Side-chain replacements in a nanobody against a MazG domain

The target is the NTP pyrophosphohydrolase MazG putative catalytic core domain-containing protein from Burkholderiaceae.

Target sequence: MMTLSQYFLVKIAEEAAEVAQIALKAAHFGLSEVQPGRDESNAQRIYAEMNDLLAMVYELGNVANGEFDFIEDDSAQVNKMEKVASYLGYSQSLGLVATPSTDASGADKRNGNV

Starting nanobody, numbered sequentially along the chain: QVQLQESGGGLVQAGGSLRLSCAASGSDFTIYLDGWYRQAPGKEREFVAAIIRGGKLYYADSVKGRFTISRDNAKNTVYLQMNSLKPEDTAVYYCAVIVYSGLWSLYWGQGTQVTVSS

Here is the predicted structure of the unmutated complex.
């Protein structure tokens, strides 16, 4: 018999896997792609799965009796962005990720970026 | 190459306000994150506030509700409005940017002193 905390830990794992799956689909097919049989774009599916994941994180907090209290940490998020920017710069220097001027479409000619 | 110029520091009494500016200049760059950090004497540099290209704002807990970050894209300038200043806000404030200008890089300004007297 699993505890309520174990139940919501399983739900968190399930929702995280859904986020990972749809992120990979969006990387392969594009954020604006709508798969046959669906109403929403891959971007919209990511929005939905992120909200589902966060809901399960908060439900764990509701049942964990003080052992778990997730609050967003702005400095941790910015630190991650800085770290990823370093790795992105390295990957681009190896020719593995497009630069703004070499983005896959080649279509955006405004300001040399976006 | 990107150059950063901070301004707006100075001496202010507790409860007062200051507005910091950081202007970015150079050729062929795109800013993806603008941030403010601070370092008090004898302490590690700490995060204060940031704004990413998409507009999301980030604040250290110690400054939430008192500091506001904003950005003027036409001038490539980020601002930090600091209200209800406390002596513990005394530090050198650095602007930092994550940019692309050939490679993704983190650039730092030279810093501007903020001193809050009681």
């Amino acid at each position: 018999m699993m505890t309520l905390s174990q139940y919501f830990l399983v739900k968190i794992a399930e929702e995280a896997a859904e986020v990972a799956q749809i992120a990979l689909k969006a990387a392969h097919f594009g954020l604006s792609e709508v798969q046959p049989g669906r109403d929403e774009s891959n971007a919209q599916r990511i929005y939905a799965e992120m909200n589902d994941l966060l809901a399960m994180v908060y439900e764990l907090g509701n049942v964990a009796n003080g052992e778990f209290d997730f609050i967003e940490d702005d400095s941790a998020q910015v630190n991650k962005m800085e770290k990823v920017a370093s790795y992105l710069g390295y990957s681009q220097s190896l020719g593995l990720v497009a630069t703004p001027s070499t983005d896959a479409s080649g279509a955006d000619k405004r300001n040399g970026n976006v | 190459q990107v150059q950063l110029q901070e301004s707006g520091g100075g001496l202010v009494q507790a409860g007062g306000s200051l507005r910091l500016s950081c202007a970015a200049s150079g050729s062929d760059f795109t800013i993806y994150l603008d941030g403010w950090y601070r370092q008090a004497p004898g302490k590690e540099r700490e995060f204060v506030a940031a704004i990413i290209r998409g507009g999301k704002l980030y604040y250290a807990d110690s400054v939430k509700g008192r500091f506001t970050i904003s950005r003027d894209n036409a001038k490539n300038t980020v601002y930090l409005q600091m209200n209800s200043l406390k002596p513990e806000d005394t530090a050198v404030y650095y602007c930092a940017v994550i940019v692309y200008s050939g490679l993704w890089s983190l650039y730092w300004g030279q810093g501007t002193q903020v001193t809050v007297s009681s």

All structures and binding effects here are model predictions, and experiments might show something different.

In this model, L33Y appears to leave the binder worse at binding the target. The original leucine, in CDR1, rests against target M81, a pairing of two nonpolar side chains. The mutant cannot be placed reliably, so its contacts are unknown, but a rigid, hydroxyl-tipped ring may fit this spot less well than leucine.

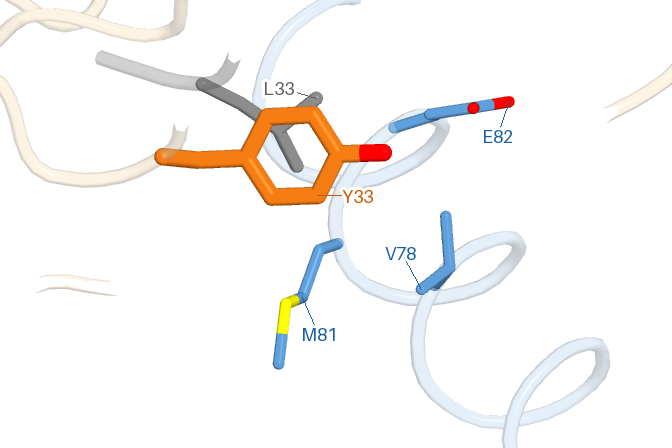
L33Y near target V78, M81 and E82, with the old side chain gray, the new one orange and target residues blue. Each close-up shows one of several predicted models, with close polar atoms joined by dashes; the text counts only contacts that most of the models share.

For Y100K, the predicted verdict is an impaired binder. This CDR3 tyrosine lies against T99 and P100 in a target loop, and with lysine the docking becomes uncertain. A positive charge may be unwelcome beside these uncharged residues. The starting design remains the running best.

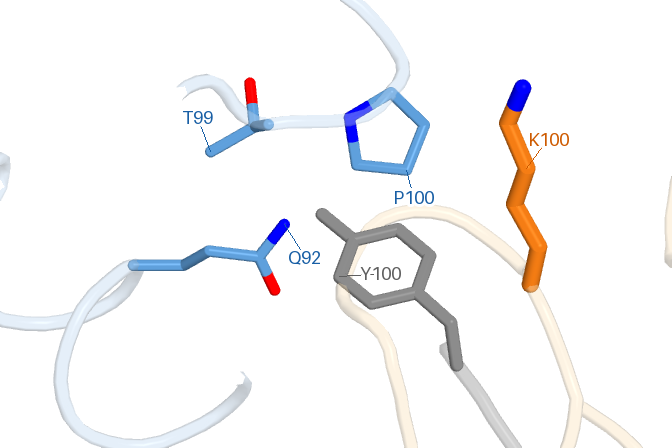
Binder replacement Y100K with target Q92, T99 and P100.

If Y58Q is tested, it should come out behind the running best. Y58, in the binder's CDR2, spreads across D74, Q77, V78 and M81 of a target helix. Glutamine can form hydrogen bonds but offers much less surface to cover that stretch, and the mutant has no dependable placement.

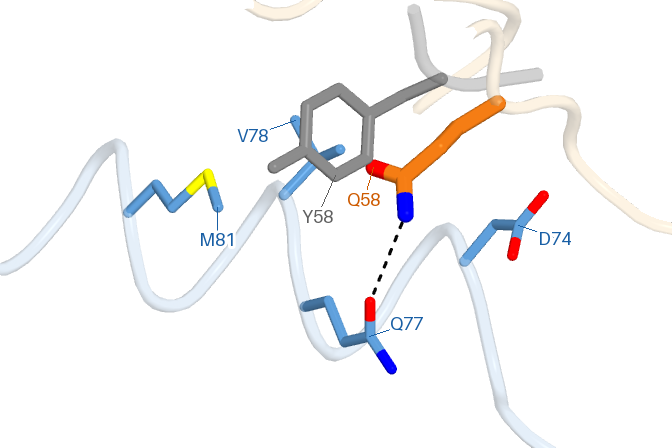
Y58Q beside target D74, Q77, V78 and M81.

Predicted binding with L33D worsens. Aspartate puts a short, charged group where leucine meets target M81, and no trustworthy complex emerges. Burying a carboxylate against methionine would cost it water without supplying a polar partner.

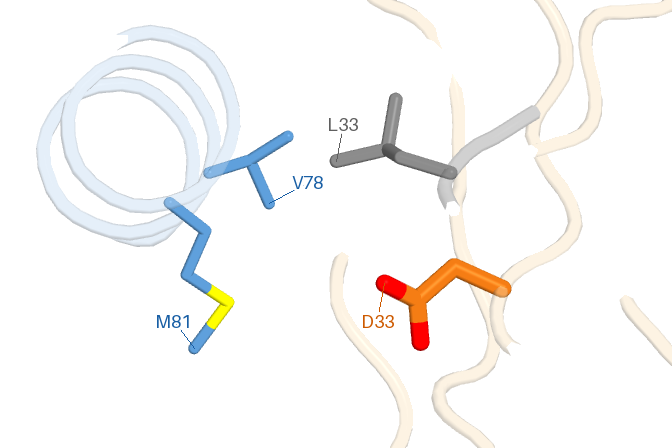
L33D with target V78 and M81.

In essence, Y58D pushes predicted binding downward. The mutant's position on the target is unresolved. Aspartate probably lacks the reach to cover target V78 and M81 as tyrosine does, and it would bring negative charge close to target D74.

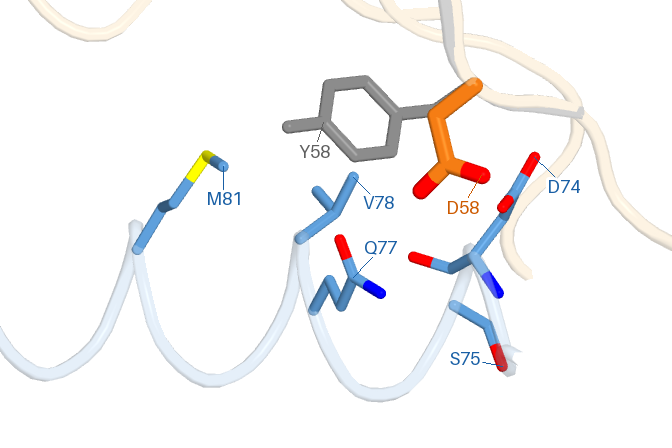
Y58D laid onto the earlier design's pose, with target D74, S75, Q77, V78 and M81.

After Y58L, the binder is expected to bind more loosely. Leucine should suit the nonpolar part of the tyrosine's site, target V78 and M81, yet it gives no reliable docking. Hydrophobicity alone seems insufficient on a patch that also includes polar D74 and Q77.

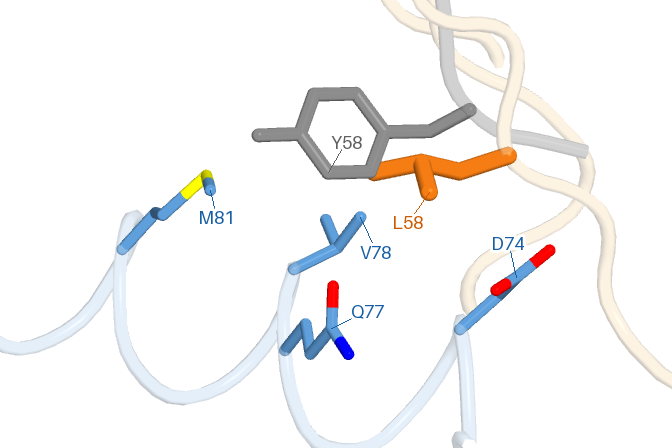
Y58L alongside target D74, Q77, V78 and M81.

The model suggests that Y58V also leaves the binder worse at binding, with its placement again in doubt. Valine is shorter than leucine and branches close to the backbone, so it is unlikely to span the target helix from D74 to M81 as tyrosine does.

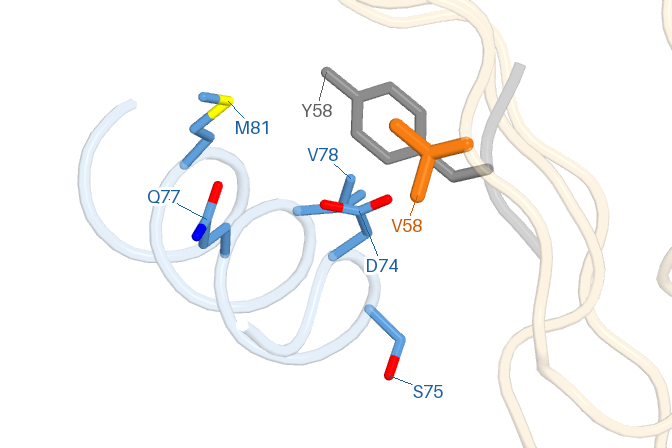
Y58V with target D74, S75, Q77, V78 and M81.

The computed verdict on I98H is a roughly equivalent binder. Isoleucine in CDR3 touches target E82 and A85, whereas histidine keeps only E82, and binder W104 no longer leans on target Q92. A polar ring beside glutamate might offset these losses, though no new hydrogen bond is seen. The replacement is not kept.

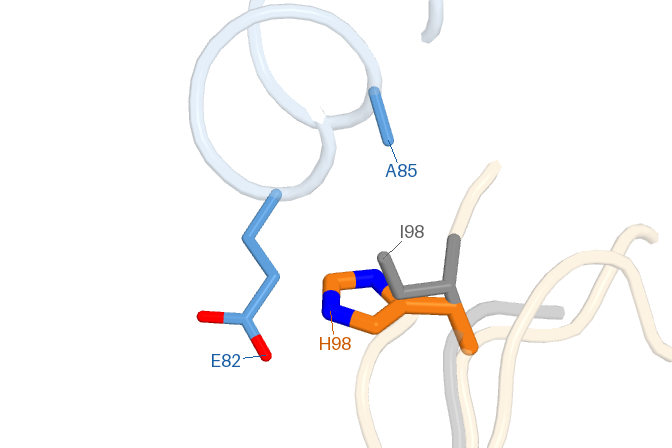
I98H near target E82 and A85, with the old binder laid onto the new pose.

Put to the test, Y58K is predicted to come out about level with the running best. The mutant cannot be positioned with confidence, so contacts do not explain the tie. Conceivably, lysine's long carbon chain replaces some of the ring's surface while its charge complements target D74. Tyrosine stays.

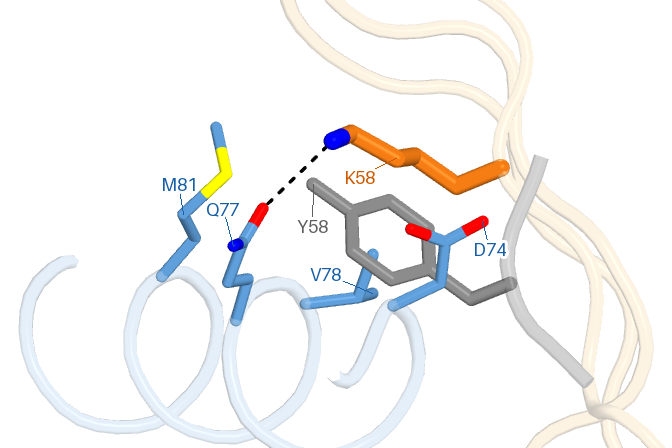
Y58K beside target D74, Q77, V78 and M81.

Modelled binding with Y59F holds. This CDR2 residue forms a hydrogen bond to target D74 through its backbone, and phenylalanine preserves it, although the binder settles in a different position. The tyrosine hydroxyl therefore seems dispensable, but removing it brings no gain and the running best is unchanged.

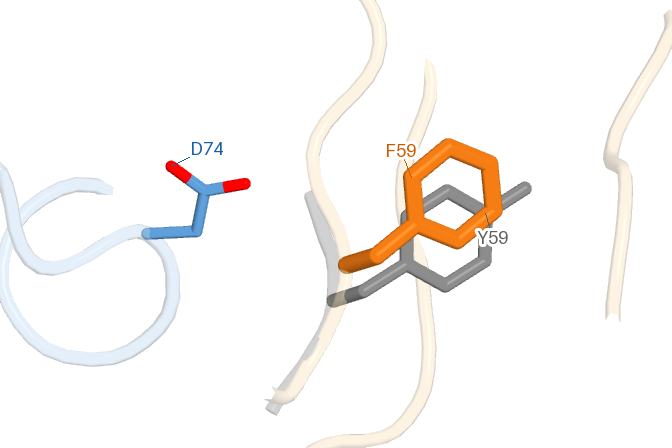
Y59F with target D74.

The net effect of K56N is to push predicted binding down. This CDR2 lysine only grazes target E72 and Q77, yet the asparagine mutant has no well-defined docking. Charges attract without close packing, so the loss of a positive group near acidic E72 may be responsible.

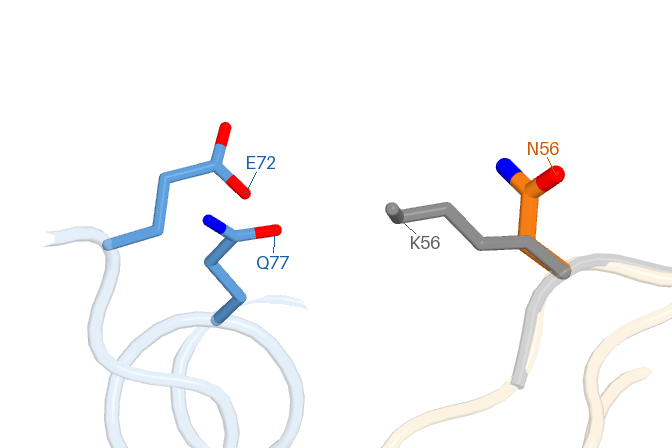
K56N laid onto the earlier design's pose, with target E72 and Q77.

After Y58H, the modelled binder likely binds more loosely. Histidine retains an aromatic ring, but a smaller and more polar one, and the complex is uncertain. Aromatic character by itself apparently cannot reproduce tyrosine's coverage of target D74, Q77, V78 and M81.

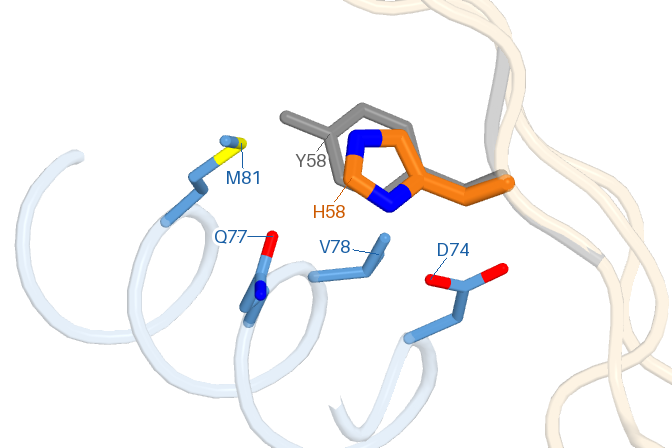
Y58H near target D74, Q77, V78 and M81.

In the model, G102E appears to make the binder better at binding the target. The CDR3 glycine has no lasting contact, while glutamate brushes target T99 and P100. Meanwhile, binder W104 stops resting against target Q92. These contacts hardly explain the gain, which might instead come from restraining a loop that glycine leaves flexible. The mutant becomes the running best.

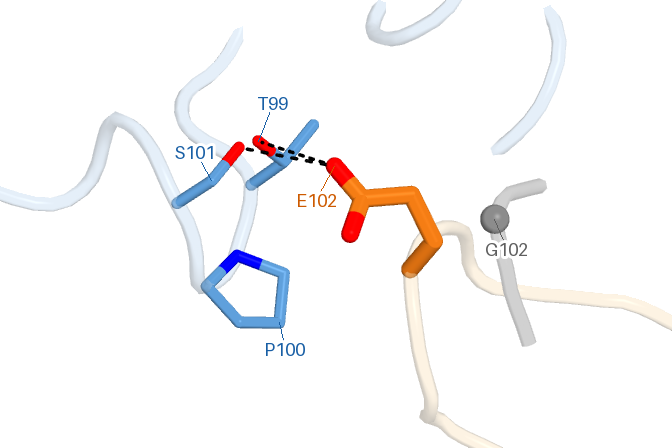
G102E with target T99, P100 and S101.

On this new background, the predicted verdict for Y58E is a severely impaired binder, with no credible placement. Glutamate gives up the ring's broad contact with the target helix and would carry negative charge toward target D74. The contrast with lysine, albeit in the earlier design, suggests that the sign of the charge matters here.

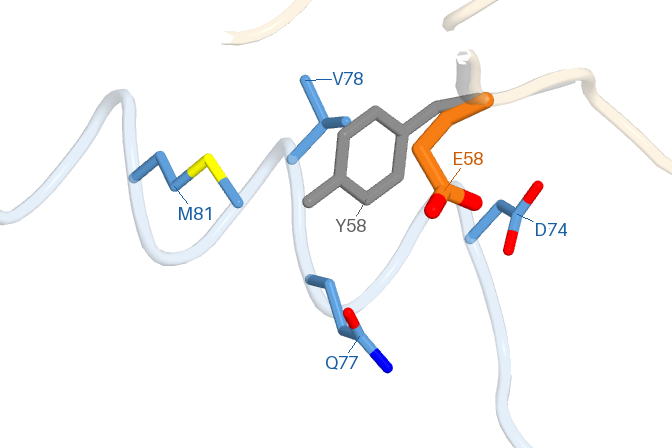
Y58E laid onto the earlier design's pose, with target D74, Q77, V78 and M81.

If L33P is tested, it should fall behind the running best. Proline loses leucine's contact with target M81 and makes no steady substitute. The binder is displaced, its I98 leaves target A85, and its W104 loses a backbone hydrogen bond to target Q92. Taken with the tyrosine and aspartate mutants, this suggests that leucine's size and nonpolar shape help seat the binder.

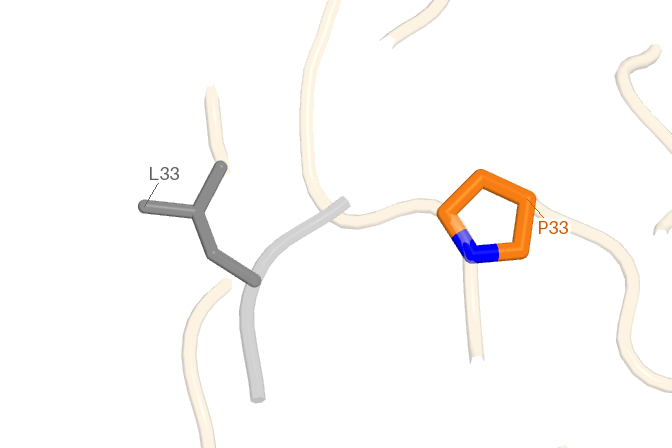
L33P, with the old binder laid onto the new pose and no target residue close enough to be drawn.

Computed binding with R53K improves. Neither arginine nor lysine at this CDR2 position stays in touch with the target, and both are positively charged, so the contacts offer no explanation. The replacement joins G102E in the running best.

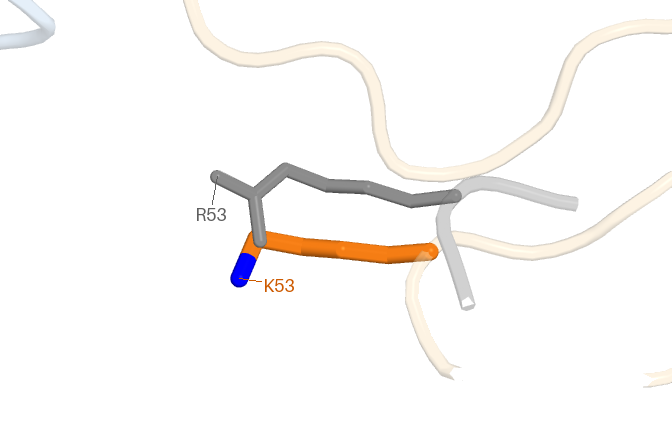
R53K, with no target residue near enough to be drawn.

Put simply, A50P pushes predicted binding sharply downward. The small CDR2 alanine nestles against target V78, and the proline mutant cannot be docked reliably. Proline removes a backbone NH and restricts the chain's geometry, which could distort the binder strand that faces the target helix.

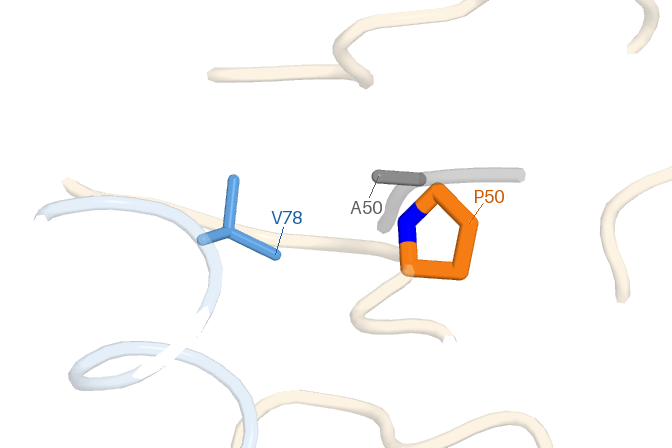
A50P laid onto the earlier design's pose, with target V78.

After A50S, the binder is likely to bind more loosely, according to the model. Serine retains only a faint contact with target V78, whose hydrocarbon side chain offers a hydroxyl no partner. The position seems to favor a small nonpolar residue with an ordinary backbone, and alanine stays.

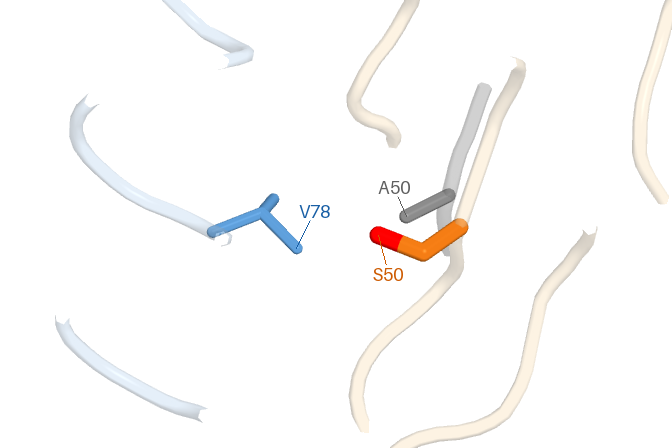
A50S beside target V78.

In this model, Y100Q appears to leave the binder far better at binding the target. In the running best, the tyrosine contacts only target P100. Glutamine keeps that contact and adds a hydrogen bond to target Q92, as two amides readily can. Elsewhere, binder I98 gains contact with target M81, binder L103 with target S93, and binder W104 with target A85. A slim, neutral side chain may let CDR3 settle more closely while supplying a polar partner that suits the site better than lysine's charge. The replacement is kept.

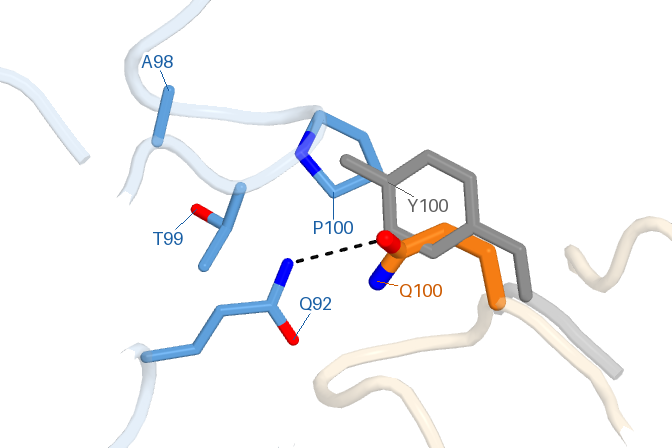
Binder replacement Y100Q with target Q92, A98, T99 and P100.

The best design overall carries R53K, G102E and Y100Q. It has a confidently modelled interface and is predicted to bind far better than the starting nanobody.

Final sequence: QVQLQESGGGLVQAGGSLRLSCAASGSDFTIYLDGWYRQAPGKEREFVAAIIKGGKLYYADSVKGRFTISRDNAKNTVYLQMNSLKPEDTAVYYCAVIVQSELWSLYWGQGTQVTVSS

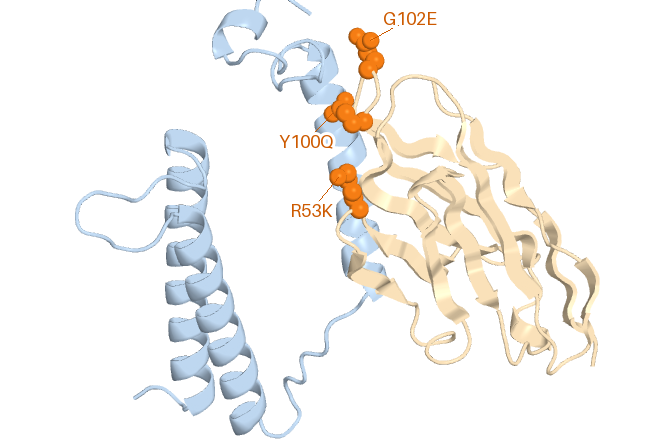
The whole final complex, with the target pale blue, the binder pale orange and the side chains that differ from the start as orange spheres.

The predictions favor a binder that covers the target's helical surface from D74 to S93 and reaches the loop at P100. Around target V78 and M81, they favor closely fitting nonpolar side chains, with leucine at binder position 33 and alanine at 50, together with the broad tyrosine ring at 58. Only lysine matches that tyrosine, and its placement is doubtful. Binder F47 lies against target D74, S75 and V78, and binder Y37 forms a hydrogen bond to target E82, though neither framework residue is varied. Binder position 59 contributes through its backbone and accepts either tyrosine or phenylalanine.

In CDR3, the favored arrangement has a neutral amide at position 100 bonding to target Q92. Around it, binder I98, L103 and W104 provide nonpolar cover from target M81 to S93, with W104 also bonding to Q92 through its backbone, and histidine at 98 offers no advantage. Glutamate at binder position 102 and lysine at 53 are preferred for reasons the contacts leave open, and lysine at 56 is worth keeping near target E72.

The predictions disfavor proline at binder positions 33 and 50, tyrosine or aspartate at 33, serine at 50, asparagine at 56 and lysine at 100. At 58 they disfavor the smaller neutral residues tried and the acidic ones, glutamate most of all.